Scientist: How does the starting antibody Fv sit on its target, a cyanobacterial Mini-ribonuclease 3?

The target sequence is: MTLSDTQLRSLSPLALAYIGDAVYELFVRSCYLVPPQRVQAYHRQVVSQVRAEQQAHYLELLRPHLTQAEEEITRRGRNAAPKRRQRAQPADYQQATALEALMGYLYLTDSQRLVEVLSYLPLNEEAP

The starting design is: VH: EVQLQESGPSLVKPSQTLSLTCSVTGDPKKNSLRSWIRKFPGNKLEYMGYILAPIFIGYHPSLKSRISITRDTSKNQYYLQLNSVTTEDTATYYCASLALEVWGAGTTVTVSS VL: DIVLTQSPATLSVTPGDSVSLSCRASQSVRDKLHWYQQKSHESPRLLIKYTSSLLSGIPSRFSGSGSGTDFTLSINSVETEDFGMYFCQQSYNDPMTFGGGTKLEIK

Here is the predicted structure of the unmutated complex.
């Protein structure tokens, strides 16, 4: 799953966040699909993990594990978050965009690192 | 402090299914990503696959038709099944963290008549 | 699959010697190349990840270098505890693959 270096460098941080949103959601849904639940309960668990404040918290948990290149991607994602749409938008939205940009970047450049980074997130755990 | 321990039969006959268990202790997260690796006679290592979530699993392409990696989070155990084994599946089998930083002690499985 | 070729297959040295172990990839793996040590009767032990990042607890006499297709593990002043097998591993493309290993043995 690899773009050329030129193609990769031409992708905006928001485009990375856009595909990263799908990647992250696929992972979250995969964590709660089994054992089977009523669809409403399943949906609530997924929503709780994809909310901006939860994603912001997860990015902070990841920071000790990130390389310099990965930190740069998170900074670019945070800075690219739409400012005109968030007159009072919380810092959580910016950090959620940063997490998603990281997910998108890794999905496109290093799938094994993506899996490793996802493994640091506590939602790998089924309920205690 | 995380410890991984492989267990299972040391001898399996050709055409049978090899089943191994990885038991994990000392991990504050009950669910961690786990990988299976094997080492053949002659010091050749092969990454077999991993499990990250119940339906988020990766397998080595050459094994895809006969391998299954699963887990039981209530027991903090991870399982490897390899169907239709041949003598070429004789190896020491390891479970490890995804980053391959923590490895189990390994268990040697011989496939022989 | 990306093939990793390690050379030499065996390297015989006296404690105190400095050595270099080679790993060549069949195509670029950028910096996604890792080094492991496996002593007799032990499990593999990760020494270096991402070409040159030394894991905590690994002696500073170990270092890694290279990029793309050509990588080197260096041991400055080999100690008796260093004898054993050394493997490189790439994580750039699926499936992840290992090199065939270099045996470091006492002369």
């Amino acid at each position: 799953m690899t773009l050329s270096d030129t193609q990769l460098r031409s992708l905006s941080p928001l485009a990375l966040a856009y595909i990263g949103d799908a990647v992250y959601e696929l992972f979250v849904r995969s964590c709660y699909l089994v054992p089977p639940q009523r669809v409403q309960a399943y949906h609530r668990q997924v929503v709780s993990q994809v909310r901006a404040e939860q994603q912001a918290h997860y990015l902070e948990l990841l920071r000790p594990h990130l390389t310099q290149a990965e930190e740069e991607i998170t900074r670019r994602g945070r800075n690219a978050a739409p400012k005109r749409r968030q007159r009072a938008q919380p810092a959580d939205y910016q950090q959620a965009t940063a997490l998603e940009a990281l997910m998108g970047y890794l999905y496109l450049t290093d799938s094994q690192r993506l899996v490793e980074v996802l493994s640091y997130l506590p939602l790998n755990e089924e309920a205690p | 402090e995380v410890q991984l321990q492989e267990s299972g039969p040391s001898l399996v006959k050709p055409s049978q299914t090899l089943s191994l268990t990885c038991s994990v202790t000392g991990d504050p997260k009950k669910n961690s990503l786990r990988s299976w690796i094997r080492k053949f006679p002659g010091n050749k290592l092969e990454y077999m696959g991993y499990i990250l979530a119940p339906i988020f699993i990766g397998y080595h392409p050459s094994l895809k038709s006969r391998i299954s990696i699963t887990r039981d989070t209530s027991k903090n155990q991870y399982y490897l099944q390899l169907n239709s084994v041949t003598t070429e599946d004789t190896a020491t089998y390891y479970c490890a963290s995804l980053a391959l930083e923590v490895w189990g002690a390994g268990t040697t499985v011989t496939v022989s008549s | 699959d990306i093939v990793l070729t390690q050379s030499p297959a065996t390297l015989s040295v006296t404690p105190g010697d400095s050595v270099s172990l080679s790993c060549r990839a069949s195509q670029s793996v950028r910096d996604k190349l890792h080094w492991y040590q496996q002593k007799s009767h032990e499990s593999p032990r990760l020494l270096i990840k991402y070409t040159s990042s030394l894991l905590s607890g690994i002696p500073s006499r170990f270092s890694g270098s290279g990029s793309g297709t050509d990588f080197t593990l260096s041991i400055n002043s080999v100690e008796t505890e260093d004898f054993g097998m050394y493997f490189c591993q790439q994580s750039y493309n699926d499936p992840m693959t290992f090199g065939g290993g270099t045996k470091l043995e006492i002369k």

Colleague: Structures and binding effects here are model predictions, so experiments might disagree. Numbering is sequential along each chain; binder residues carry VH or VL, and the rest are the target's. CDR-H2 lies across two helical stretches, around Phe27 and Val115. CDR-H1 reaches Ser119 and the loop beyond, CDR-H3 meets Glu116, and VL forms salt bridges with Asp5 and Asp110.

Scientist: Does VH K30Q + P54F strengthen, weaken or preserve binding?

Colleague: It roughly preserves it, by this estimate. In CDR-H1, VH Lys30 grazes Glu125, and the glutamine grazes Asn124 instead. In CDR-H2, phenylalanine replaces a lightly touching proline, resting on Val34 and hydrogen-bonding to Ser30 through its backbone. VH Ile55 and VH Phe56 lose contacts, so gains and losses may cancel. Neither swap is kept.

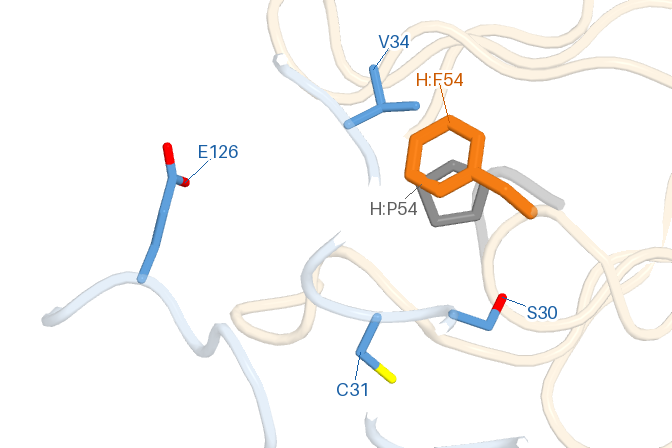
VH P54F beside Ser30, Cys31 and Val34, with the old side chain gray, the new one orange and target residues blue. Throughout, dashed lines are the polar contacts of just the one model drawn; the description keeps to bonds found in a majority of the models.

Scientist: Is the VH K29L variant expected to bind more or less avidly than the running best?

Colleague: About equally. VH Lys29 hydrogen-bonds to the Ser119 backbone, while leucine finds no lasting partner. That bond seems dispensable, but the starting design stays.

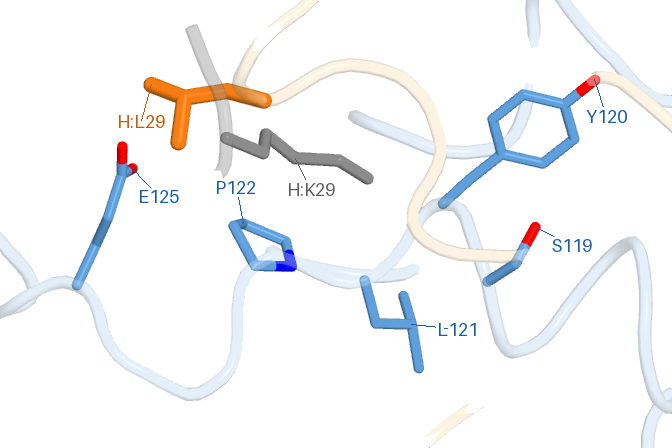
VH K29L near Ser119, Tyr120 and Pro122.

Scientist: Is the interaction likely to be reinforced by VH Y50G + F56W?

Colleague: No, likely undermined. VH Tyr50 rests on Val115, and VH Phe56 on Phe27, Ser30 and Leu118. The variant cannot be placed reliably. Glycine may leave a gap, or tryptophan may crowd the helix; this step cannot separate the two.

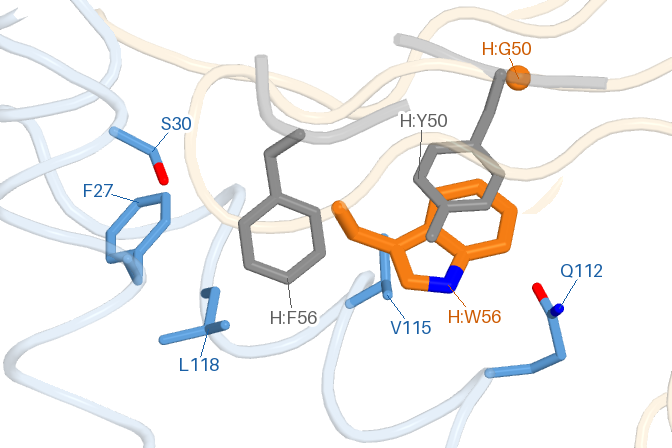
VH Y50G + F56W laid onto the earlier pose, near Phe27, Ser30, Val115 and Leu118.

Scientist: Weaker or stronger with VH L52A?

Colleague: Much weaker, as predicted, with no trustworthy binding position. VH Leu52 spans both helices, touching Phe27, Val115, Leu118 and Ser119. Alanine is presumably too short to fill this largely hydrophobic patch.

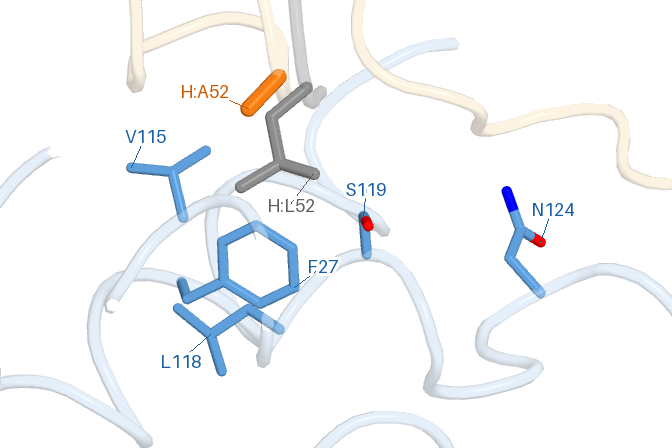
VH L52A among Phe27, Val115, Leu118 and Ser119.

Scientist: If I order VH L33S, should I expect better or worse binding?

Colleague: Better; predicted binding improves, and this becomes the running best. VH Leu33 in CDR-H1 leans on Val115, whereas serine only brushes Ser119. VH Phe56 leaves Leu118, but VH Leu98 in CDR-H3 now settles against Ser119. The smaller side chain may give that leucine room.

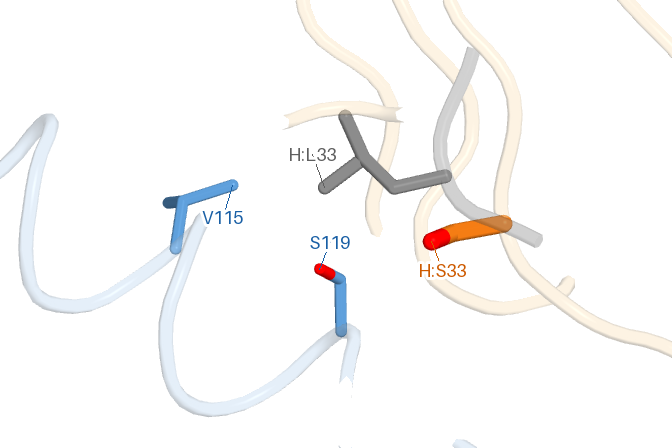
VH L33S beside Val115 and Ser119.

Scientist: What is your estimate for VH F56I?

Colleague: It strengthens predicted binding and is carried forward. Isoleucine covers Phe27 and Ser30 just as the ring does. Elsewhere, VH Leu52 packs against Val115, and Glu125 gains a hydrogen bond from VH Ser32 and a salt bridge with framework VH Arg71. Perhaps the compact side chain lets the binder seat better.

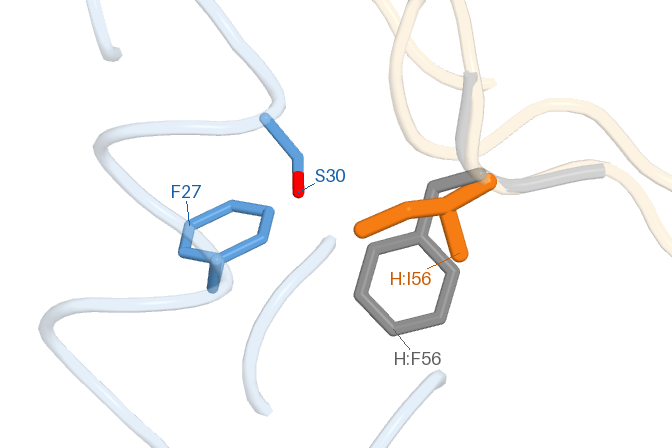
VH F56I against Phe27 and Ser30.

Scientist: Does VH S32Y + L98G bind more or less avidly than the running best?

Colleague: Far less avidly, in the prediction. Tyrosine trades the serine's bond to Glu125 for a backbone bond to Ser119 and packing on Pro122 and Asn124. Glycine gives up the leucine's hold on Val115 and Ser119. The binder shifts, and the VH Arg71 salt bridge breaks. Either swap could be responsible.

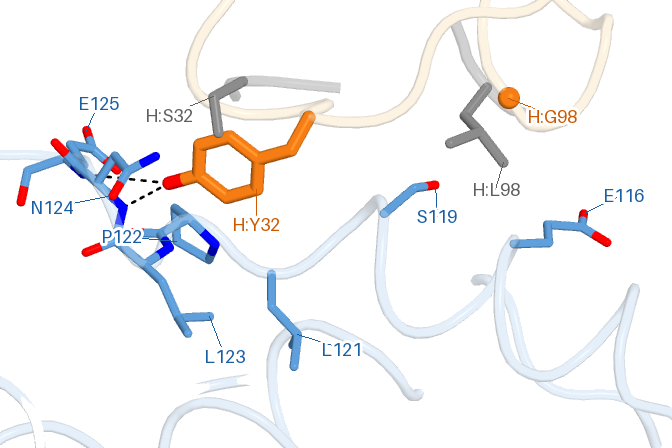
VH S32Y + L98G near Ser119, Pro122, Asn124 and Glu125.

Scientist: Is VH L98N likely to reinforce the interaction?

Colleague: No, it likely undermines it severely. Asparagine is close to leucine in size but polar, and keeps no stable contact where leucine lies on Val115 and Ser119. Neighbouring VH Ala99 also comes off Tyr120. This spot seems to need a nonpolar side chain.

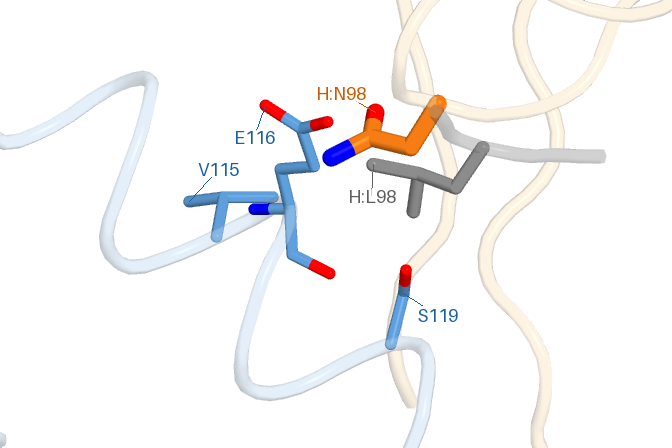
VH L98N near Val115, Glu116 and Ser119.

Scientist: Weaker or stronger with VH E101D?

Colleague: Neither, by the prediction. VH Glu101 in CDR-H3 lies against Tyr120 and hydrogen-bonds to it. Aspartate keeps the charge but, one carbon shorter, hardly reaches. The lost contacts seem to cost little, and glutamate stays.

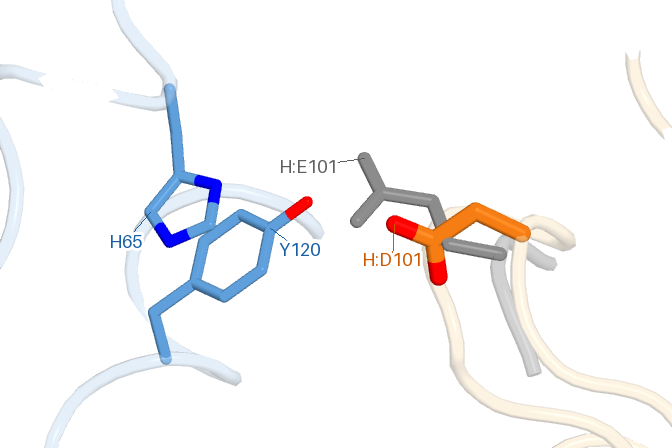
VH E101D near His65 and Tyr120.

Scientist: Would VH I55V bind better or worse than the running best?

Colleague: Predicted binding is about the same. Both branched side chains rest on Ser30 and Leu33, so the extra carbon appears unnecessary here in CDR-H2. The swap is not kept.

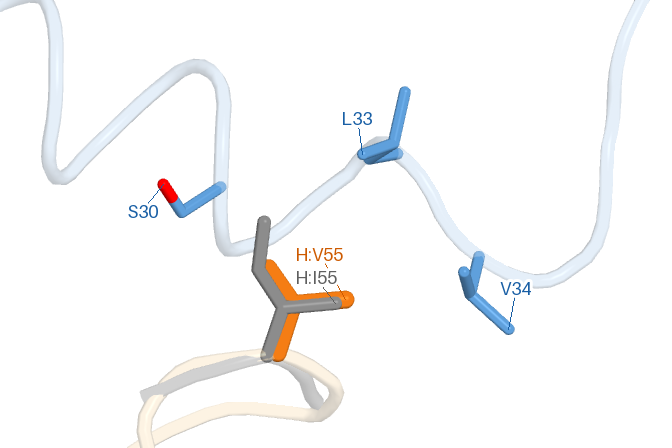
VH I55V beside Ser30, Leu33 and Val34.

Scientist: Does VH S32G + VL N93S strengthen, weaken or preserve binding?

Colleague: Strengthens, by this estimate, and both swaps join the running best. Glycine loses the serine's hydrogen bond to Glu125. In CDR-L3, serine skims Gln112 just as asparagine does, and VL Asp94 loosens its contact there. The contacts don't explain the gain, and neither swap can be credited alone.

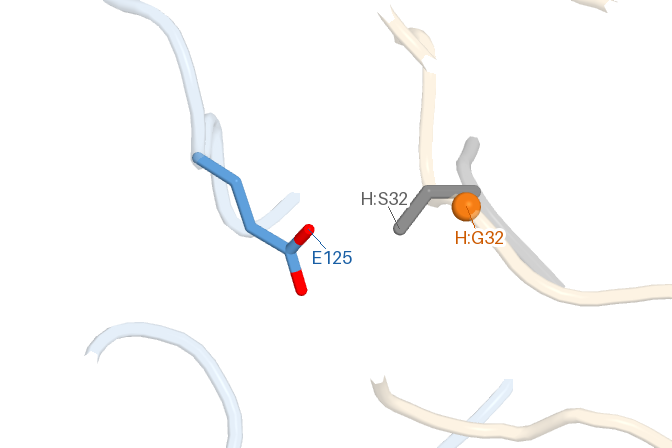
VH S32G near Glu125.

Scientist: More or less avid with VH N31F + L98N?

Colleague: Far less avid, as modelled. In CDR-H1, phenylalanine exchanges a hydrogen bond to the Ser119 backbone for packing on Cys31 and Leu123. VH Asn98 hydrogen-bonds to Ser119 but lacks the leucine's packing, while VH Ala99 and VH Glu101 lose their hold on Tyr120. Given its earlier result, I suspect VH L98N.

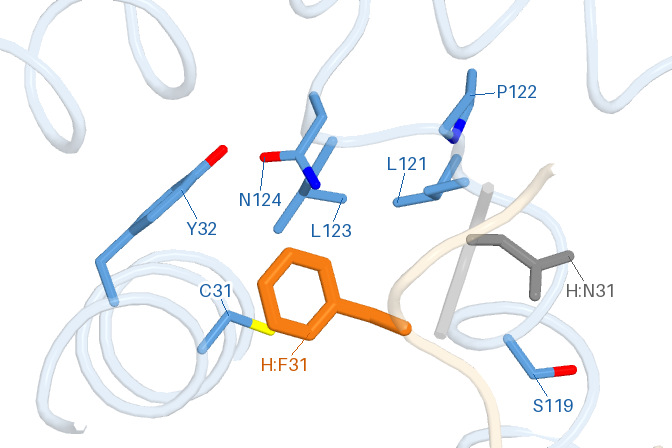
VH N31F near Cys31, Ser119 and Leu123.

Scientist: Is VH L98N alone likely to reinforce the current running best?

Colleague: No, it likely undermines it badly. Asparagine merely grazes Glu116 and Ser119, and the same Tyr120 contacts disappear. This swap suffices for a large predicted drop, perhaps because leucine also steadies CDR-H3 against the helix.

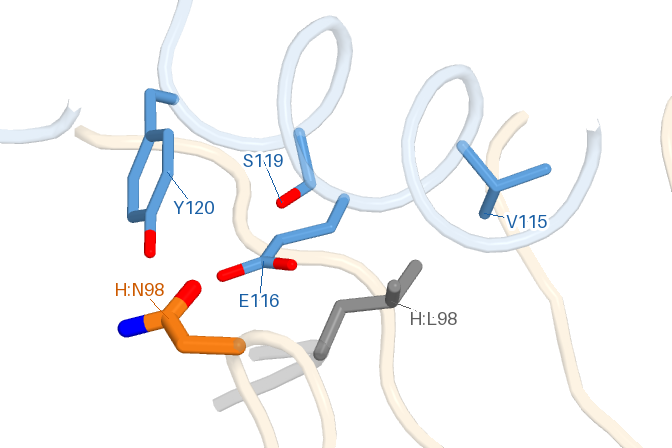
VH L98N beside Val115, Glu116, Ser119 and Tyr120.

Scientist: Weaker or stronger with VL D94I?

Colleague: Neither, as computed. VL Asp94 only skims Gln112, and isoleucine finds nothing to settle on. A hydrophobic side chain probably offers little at this edge of the interface, and aspartate stays.

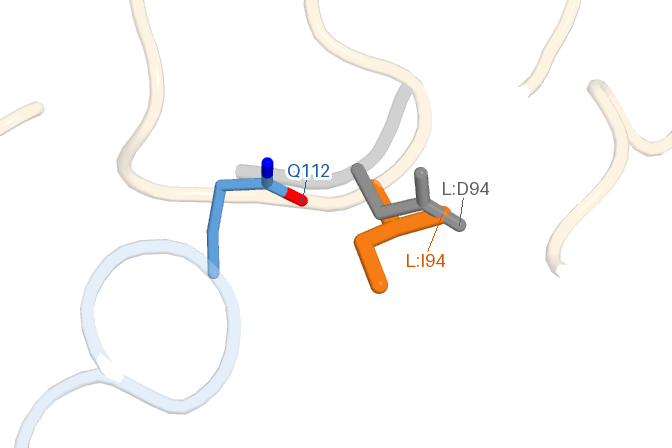
VL D94I near Gln112.

Scientist: Should I expect better or worse binding from VH P54A + L98N?

Colleague: Worse; predicted binding drops sharply. Alanine keeps the proline's contact with Val34 but loses Cys31. Asparagine again gives up Val115, only brushing Ser119 and Tyr120. New hydrogen bonds from VH Ser33 to Ser119 apparently cannot compensate. Since VH L98N is so costly alone, the alanine's effect remains unclear.

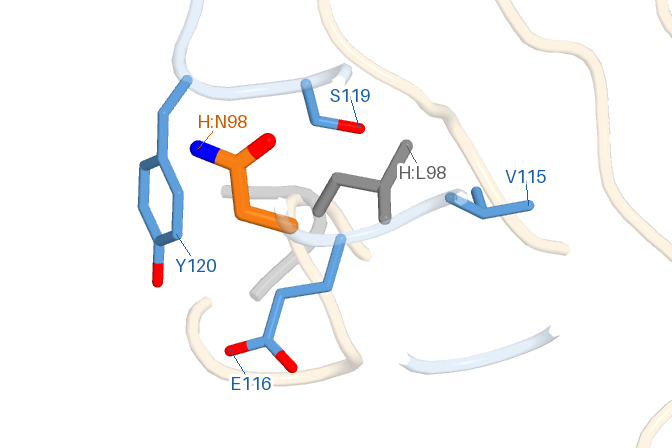
VH L98N with Val115, Glu116, Ser119 and Tyr120.

Scientist: And your estimate for VH A99Y + E101F?

Colleague: It greatly weakens predicted binding. VH Ala99 fits against Glu116 and Tyr120, and VH Glu101 bonds to Tyr120 despite sitting near the like-charged Glu116. Phenylalanine would remove that repulsion, yet the variant has no reliable placement. Two aromatic rings may overcrowd CDR-H3, though neither is tested alone.

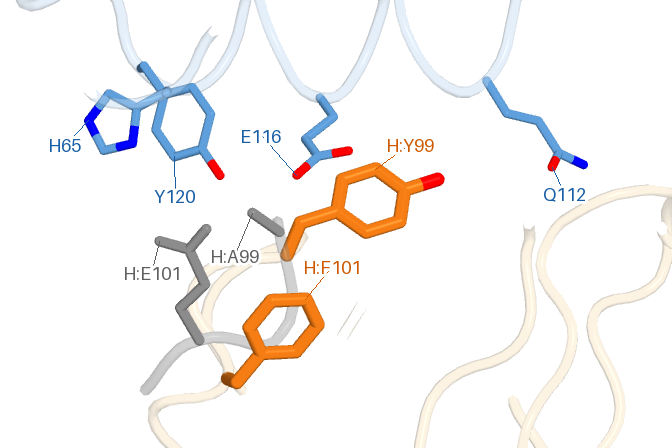
VH A99Y + E101F near Gln112, Glu116 and Tyr120.

Scientist: Which design comes out best overall?

Colleague: The one with VH S32G + L33S + F56I and VL N93S. It is predicted to bind far better than the start, with a confidently modelled interface.

Its sequence is: VH: EVQLQESGPSLVKPSQTLSLTCSVTGDPKKNGSRSWIRKFPGNKLEYMGYILAPIIIGYHPSLKSRISITRDTSKNQYYLQLNSVTTEDTATYYCASLALEVWGAGTTVTVSS VL: DIVLTQSPATLSVTPGDSVSLSCRASQSVRDKLHWYQQKSHESPRLLIKYTSSLLSGIPSRFSGSGSGTDFTLSINSVETEDFGMYFCQQSYSDPMTFGGGTKLEIK

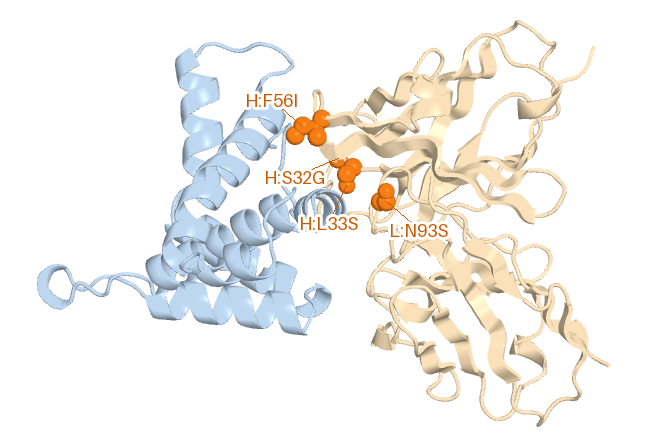
The final complex, with the target pale blue, the binder pale orange and side chains that differ from the start as orange spheres.

Scientist: So what does this target want from a binder?

Colleague: The predictions favor snug nonpolar side chains on its two helices: VH Leu52 across Phe27, Val115, Leu118 and Ser119, and VH Leu98 on Val115 and Ser119. They prefer isoleucine to phenylalanine at VH 56, against Phe27 and Ser30, and serine to leucine at VH 33. Small residues at VH 32 and VL 93 are favored as a pair.

Salt bridges from VH Arg71 to Glu125, VL Lys32 to Asp110 and VL Lys49 to Glu116 surround this core, though none is tested directly. VH 29, VH 55, VH 101 and VL 94 tolerate the single swaps tried. The predictions argue against shortening VH Leu52, putting asparagine at VH 98, pairing glycine at VH 50 with tryptophan at VH 56, or placing aromatic rings at both VH 99 and VH 101.